User: The target is a BrnT family toxin from Alphaproteobacteria: MKIAFDPAKDASNIAKHGLSLGGFHGFDTDVVAIVDDRFDYGETRFQARGRINGIGYCVIYVETDEGVRVISVRRAHDKEMRRYE

The starting nanobody, numbered sequentially along its chain: QVQLQESGGGLVQAGGSLRLSCAASGRTFRIFAMGWFRQAPGKEREFVAAIRDTDGRTKYVDSVKGRFTISRDNSKNTVYLEMNSLKPEDTAVYYCGANTLILSFSMEPSRFSYWGQGTQVTVSS

Co-folded model of the target and the binder:
Amino acid sequence: MKIAFDPAKDASNIAKHGLSLGGFHGFDTDVVAIVDDRFDYGETRFQARGRINGIGYCVIYVETDEGVRVISVRRAHDKEMRRYE
Amino acid sequence: QVQLQESGGGLVQAGGSLRLSCAASGRTFRIFAMGWFRQAPGKEREFVAAIRDTDGRTKYVDSVKGRFTISRDNSKNTVYLEMNSLKPEDTAVYYCGANTLILSFSMEPSRFSYWGQGTQVTVSS
């Protein structure tokens, strides 16, 4: 499986959230993905919440033929995480 | 779409070692994690070990830590379970499973979409 990202989205994610998309290798936990339909992005986007080394994250991605393309990564507070755990 | 084939099971004396192999074929680029589960007669299938495709991170059930090692070949299409210091309580049918649930590193059997036919491991005292 390949986890890809757009360099422009990586730069934006660092500016907004202080996190590089290139550091994401998947969650350490079991997760449930939901369709992100808040906007018409011109593609189907998913959001997923899980933990990495005990810290909660929310990731926005699209599915590709070889895996996923990551669009954003942000920390998720424990209150948010409890809704999905 | 994914086929899994286990090998390497058999009869071994307590304290002995065994190496299981699982070869994946088909749409293997969809695999996020591969793992081993086992089922003894009258018991539920339990998680043993898993390895994540993207970075090779591993998980183990506590009862096998320090005795069992999961690894993979360079192609990532074959995973191994090296079982050392085997005990009679390790006797079970061992199943290889593949998880195609994107980004989820689960230990739950219900999250594994593909299964092999199983290989018997019998540890005699």
């Amino acid at each position: 499986m390949k986890i890809a990202f757009d360099p422009a989205k990586d730069a934006s994610n660092i500016a907004k959230h202080g996190l590089s998309l290139g550091g994401f290798h998947g969650f350490d936990t079991d997760v449930v993905a939901i369709v992100d339909d808040r906007f018409d992005y011109g593609e189907t986007r998913f959001q997923a919440r899980g933990r990495i080394n005990g810290i909660g994250y929310c990731v926005i991605y699209v599915e590709t033929d070889e895996g996923v393309r990551v669009i954003s990564v942000r920390r998720a507070h424990d209150k948010e995480m409890r809704r999905y755990e | 779409q994914v086929q899994l084939q286990e090998s390497g099971g058999g009869l071994v004396q307590a304290g002995g070692s065994l190496r299981l192999s699982c070869a994946a074929s088909g749409r293997t680029f969809r695999i996020f994690a591969m793992g081993w589960f086992r089922q003894a007669p009258g018991k539920e299938r339990e998680f043993v070990a898993a390895i994540r495709d993207t970075d090779g991170r591993t998980k183990y059930v506590d009862s096998v830590k320090g005795r069992f090692t999961i690894s993979r070949d360079n192609s990532k299409n074959t995973v191994y379970l090296e079982m050392n210091s085997l005990k009679p309580e390790d006797t079970a049918v061992y199943y290889c499973g593949a998880n195609t649930l994107i980004l989820s590193f689960s230990m739950e059997p219900s999250r594994f979409s593909y299964w092999g036919q199983g290989t018997q491991v019998t540890v005699s005292s």

Advisor: All structures and binding outcomes here are predicted from models of the complex, not measured.

User: What happens with I31V in CDR1 and L103K in CDR3?

Advisor: The pair is predicted to be very damaging. Binder Leu103 lies against target Phe24, Phe27, Tyr61 and Val68 and shares a backbone hydrogen bond with Phe27. Lysine trades all that for a hydrogen bond to Tyr61, plausibly because its charge suits this greasy patch poorly. Val31 gains a backbone bond to target Met1, but binder Arg52 loses its salt bridge to target Asp28. The starting design remains the running best.

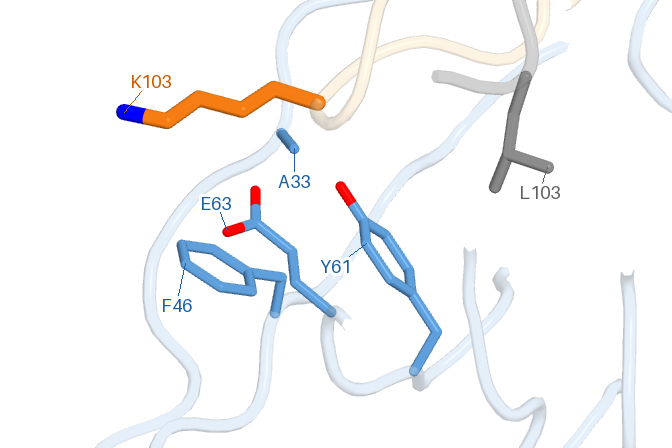
L103K near target Phe46, Tyr61 and Glu63, with the old binder laid onto the new pose, the old side chain gray, the new orange and target residues blue. Dashes in these pictures mark polar contacts in a single prediction; the text counts only contacts that most of the models share.

User: And R52H in CDR2, with L103Q?

Advisor: This design is far less likely to bind, by the model, and has no reliable pose. Binder Arg52 normally pairs with target Asp28 and hydrogen-bonds to the backbone of Gly26 and Phe27. Histidine is shorter and mostly uncharged, while glutamine puts a polar group in leucine's hydrophobic place. Either could be responsible.

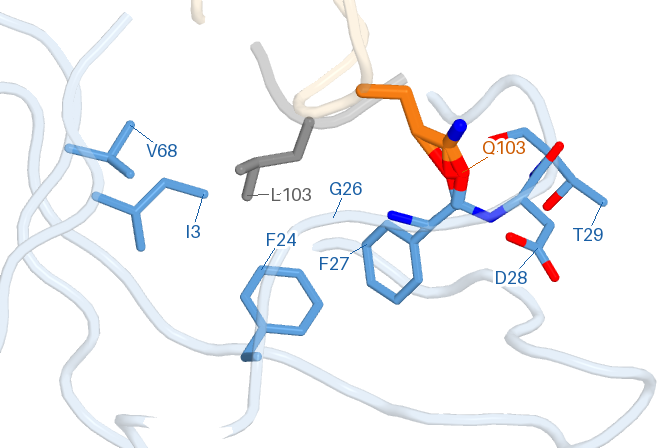
L103Q with target Phe24, Phe27 and Val68.

User: What about T54S in CDR2 and F105N in CDR3?

Advisor: They are expected to hurt badly, leaving the binder's placement uncertain. Its Thr54 rests on target Ile3 and His25 and bonds to the His25 backbone; its Phe105 covers target Asp28 and makes a backbone bond with Thr29. Both substitutions remove nonpolar surface, which may loosen the fit.

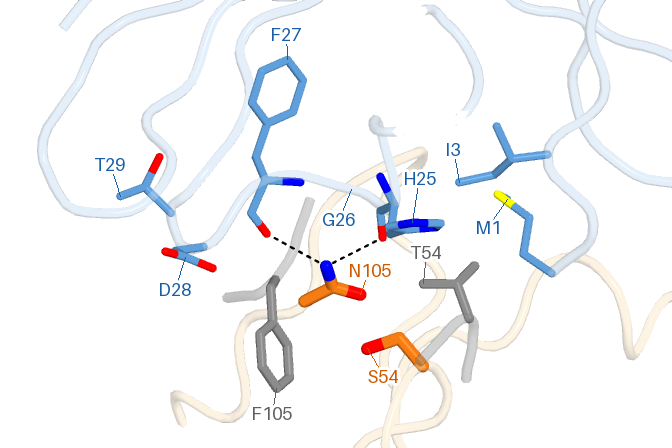
T54S and F105N with target Ile3, His25, Asp28 and Thr29.

User: How do F32M in CDR1 and S106Q in CDR3 fare?

Advisor: They are predicted to be damaging, though less severely. The binder's Phe32 ring sits on target Met1 and Gly26, which flexible methionine only grazes. Gln106 adds contact with target Thr29 and a hydrogen bond to Asp30, but binder Arg52, Lys59 and Ser104 each lose a hydrogen bond. The new contacts apparently do not compensate.

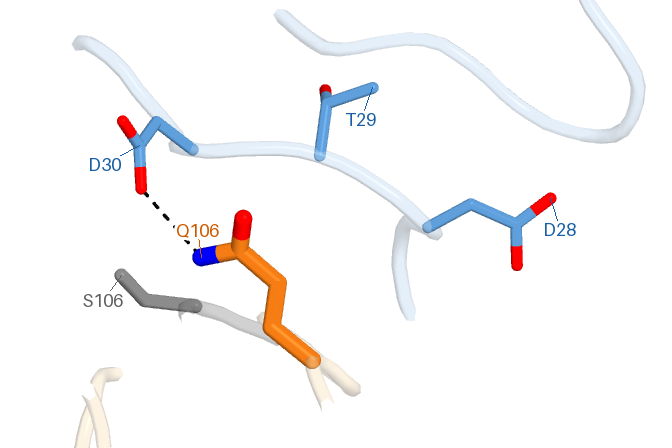
S106Q with target Asp28, Thr29 and Asp30.

User: Suppose R52H comes with S104H in CDR3.

Advisor: Binding becomes much less likely, by the model, and no dependable pose emerges. Binder Ser104 hydrogen-bonds to target Asp30 and the Val31 backbone, where a histidine ring may be too bulky. Losing Arg52's charge could also explain the result.

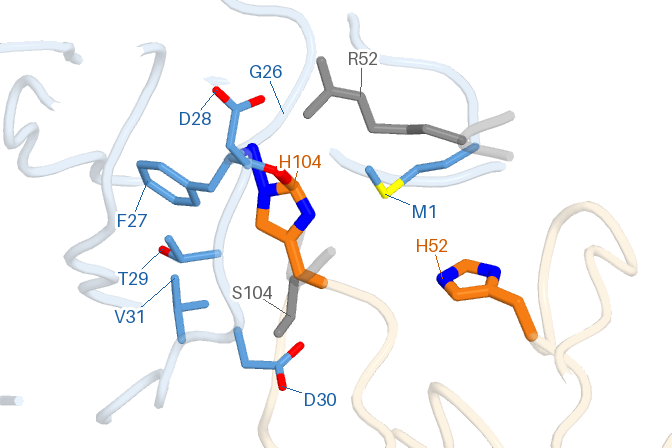
R52H and S104H with target Gly26, Phe27, Asp28, Asp30 and Val31.

User: And R52Q with T54L, both in CDR2?

Advisor: A large loss is predicted, with no trustworthy pose. Glutamine cannot form the salt bridge to target Asp28, and leucine replaces the small, hydroxyl-bearing threonine beside target His25 with a larger, nonpolar group. Their effects cannot be separated.

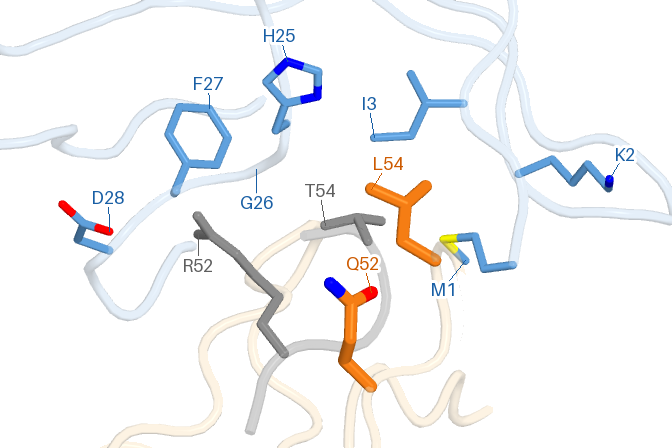
R52Q and T54L with target Ile3, His25 and Asp28.

User: What do I102K and R111K do in CDR3?

Advisor: They are predicted to be tolerated, with no clear gain, so neither is carried forward. Binder Ile102 only brushes target Met1 and Val31, so lysine may have little to disrupt. Lys111 still touches target Asp30 but lacks arginine's salt bridge, suggesting that this bridge is dispensable.

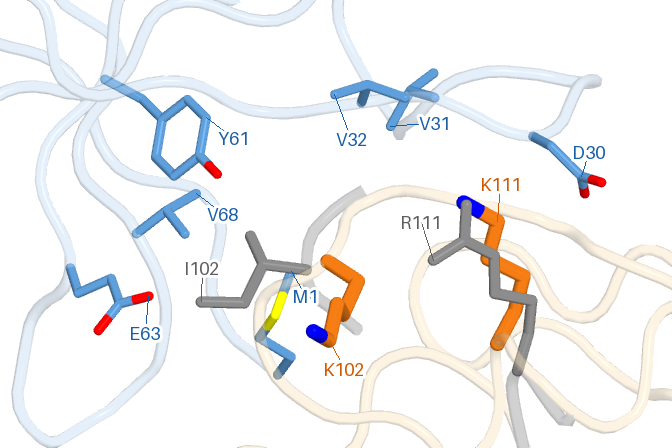
I102K and R111K with target Met1, Asp30 and Val31.

User: What if I31Y accompanies R52Q?

Advisor: That is expected to hurt greatly. Binder Gln52 bonds to the target's His25 backbone, replacing arginine's links to Gly26, Phe27 and Asp28. Tyr31 gains a backbone bond to target Met1, while binder Phe29 loses its own. The missing arginine is a likely cause, though it is never changed alone.

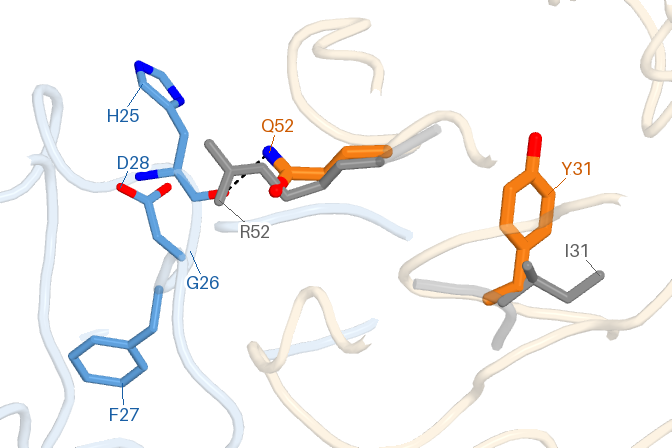
R52Q, from the design with I31Y, beside target His25, Gly26, Phe27 and Asp28.

User: How about I102L and S104P?

Advisor: The model makes this design far less likely to bind and cannot place it with confidence. Leucine is a mild change at a lightly engaged position. Proline, however, removes the hydroxyl and backbone NH of binder Ser104, so lost bonding to target Asp30 and Val31 is a reasonable suspect.

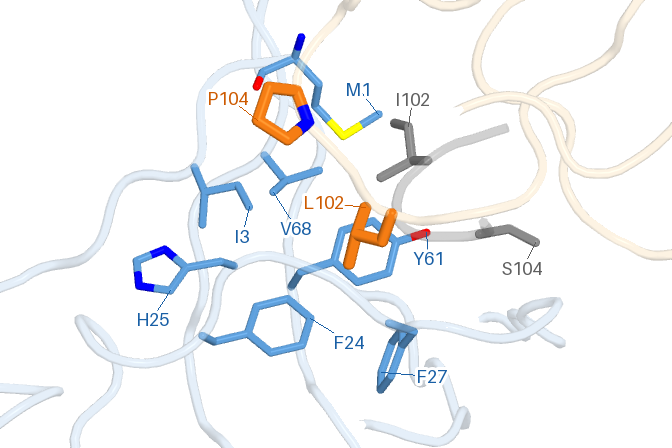
I102L and S104P with target Met1, Phe27, Tyr61 and Val68.

User: And F32Y with F105Y?

Advisor: These are predicted to be highly damaging, and the pose is unresolved. Each adds only a hydroxyl to a binder ring, one against target Met1 and Gly26, the other against Asp28. There may be no room or partner for it, but the contacts do not settle this.

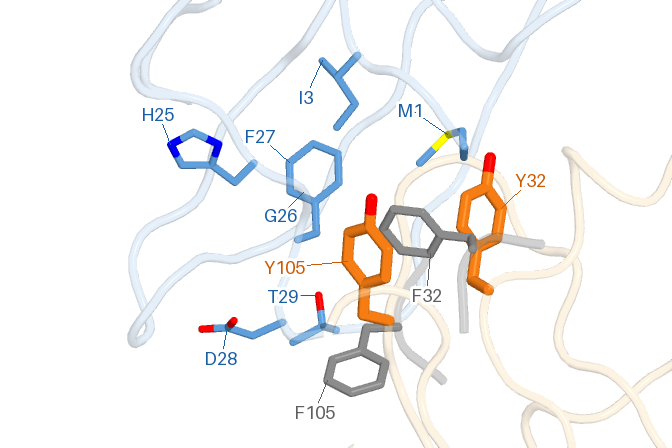
F32Y and F105Y with target Met1, Gly26 and Asp28.

User: What about F32L and F105S?

Advisor: Expect them to hurt heavily; the model finds no convincing pose. Both remove flat rings that cover the target around Gly26 and Asp28. Together with the earlier variants, this suggests that phenylalanine's particular shape matters at one or both binder positions.

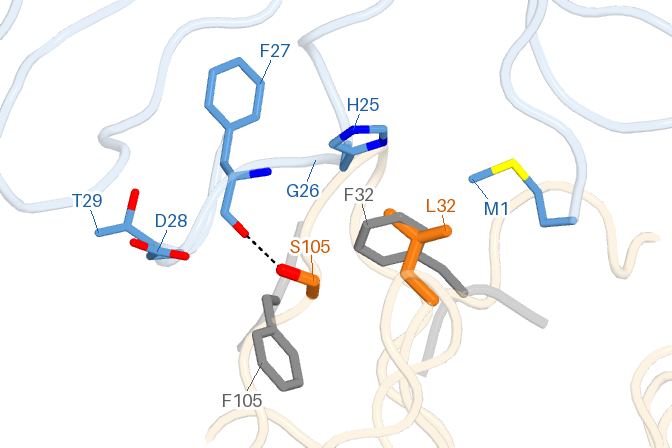
F32L and F105S with target Met1, Gly26 and Asp28.

User: What comes of R30D in CDR1 with R111K?

Advisor: The pair is predicted to be advantageous and becomes the running best. Binder Arg30 skims target Met1, Thr64 and Asp65, whereas aspartate skims only Met1. Lys111 gives up the salt bridge and barely reaches target Asp30. Meanwhile, binder Leu103 gains contact with target Ile3 and Gly26. Better seating of that leucine may help, but the substituted residues' own contacts do not explain the gain.

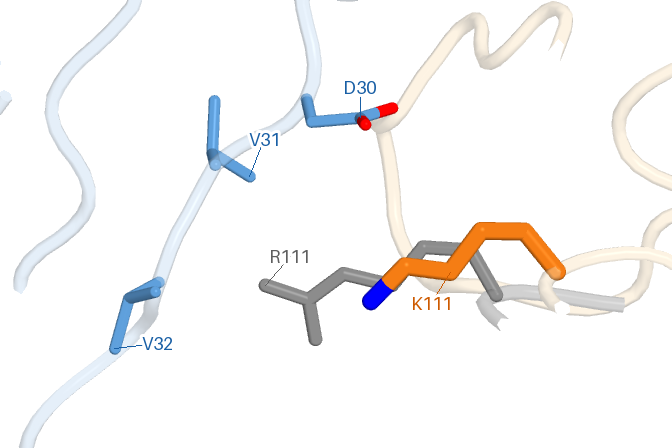
R111K with target Asp30, Val31 and Val32.

User: Building on that, what about T28D in CDR1 and L103P?

Advisor: This design is much less likely to bind than the running best, by the model, and its pose is unreliable. Binder Thr28 hardly meets target Met1, whereas Leu103 nestles among target Ile3, Phe24, Gly26, Phe27 and Tyr61. Proline has less reach and no backbone NH, which probably compromises that packing and the bond with Phe27.

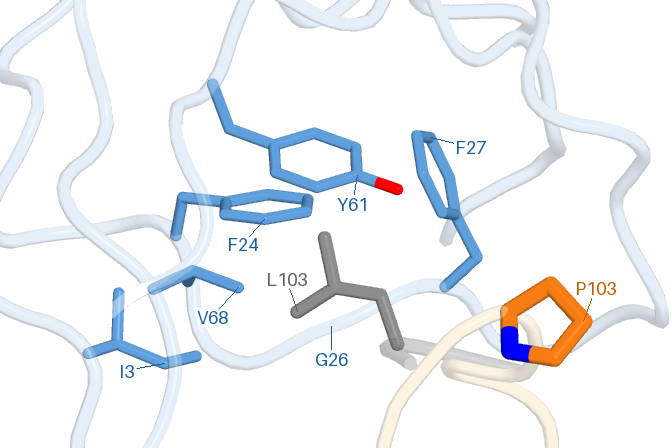
L103P laid onto the earlier design's pose, with target Ile3, Phe24, Phe27 and Tyr61.

User: And I102P with S106T?

Advisor: They are expected to help, and both join the running best. Binder Ile102 by now lies against target Met1, Tyr61 and Val68; proline retains the first two and may stiffen CDR3. Thr106 keeps serine's hydrogen bond to target Asp30. Binder Phe105 regains its backbone bond with target Thr29, lost with R30D and R111K, although Ser104 lets go of Asp30. Neither substitution can be credited alone.

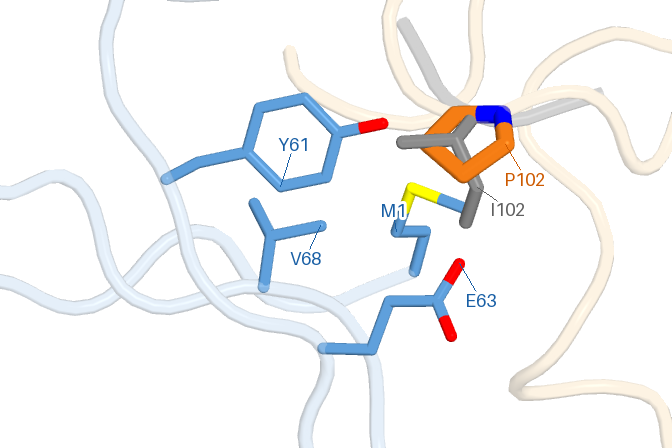
I102P with target Met1, Tyr61 and Val68.

User: What do F29R in CDR1 and R57K in CDR2 do?

Advisor: They make binding more likely, by the model, and are carried forward. Binder Arg29 keeps the backbone bond with target Met1 and swaps phenylalanine's contact with Glu66 for a hydrogen bond to the Asp65 backbone. A positive charge may suit this acidic loop. Lys57 preserves the salt bridge to target Asp28 but loses the hydrogen bond to Asn53.

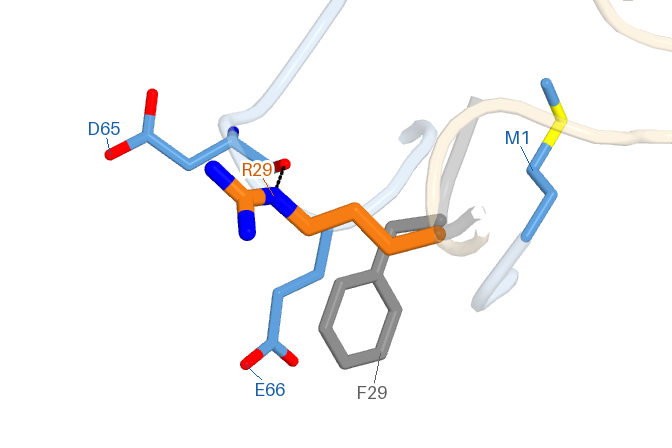
F29R with target Met1, Asp65 and Glu66.

User: And R29K with I31M?

Advisor: The pair is predicted to be tolerated but no better, so the running best stands. Lys29 loses the bond to target Asp65 yet stays positive. Both binder positions keep their backbone bonds with target Met1, which need no particular side chain.

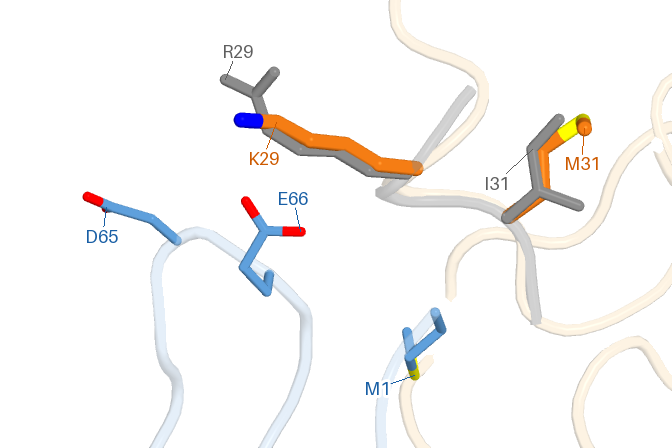
R29K and I31M with target Met1, Asp65 and Glu66.

User: Which design is best overall, and what does this target want?

Advisor: The best carries F29R, R30D, R57K, I102P, S106T and R111K: QVQLQESGGGLVQAGGSLRLSCAASGRTRDIFAMGWFRQAPGKEREFVAAIRDTDGKTKYVDSVKGRFTISRDNSKNTVYLEMNSLKPEDTAVYYCGANTLPLSFTMEPSKFSYWGQGTQVTVSS

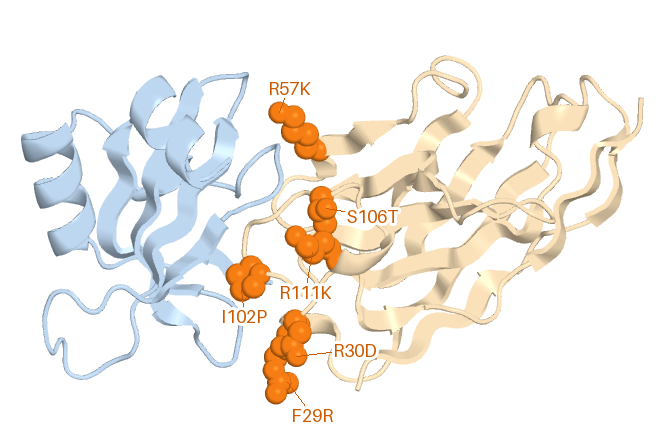
The whole final complex, with the target pale blue, the binder pale orange and side chains differing from the start as orange spheres.

It is far more likely to bind than the start, by the model, and its predicted interface is confident, although binder Glu108 sits near the like-charged target Asp30.

Since substitutions come in pairs, individual preferences are inferred. The predictions favor hydrophobic Leu103 against the target's Phe24, Phe27 and Tyr61, and Arg52 bonding to the Gly26 and Phe27 backbone and pairing with Asp28, supported by a positive residue at binder position 57. They favor phenylalanine at binder positions 32 and 105, and small hydroxyl-bearing residues at 54, 104 and 106, with threonine at 54 and serine at 104. At the binder's edge, they accept arginine or lysine at 29 and proline at 102. They disfavor charge, polarity or proline at 103, replacing Arg52, altering the two phenylalanines, and histidine or proline at 104.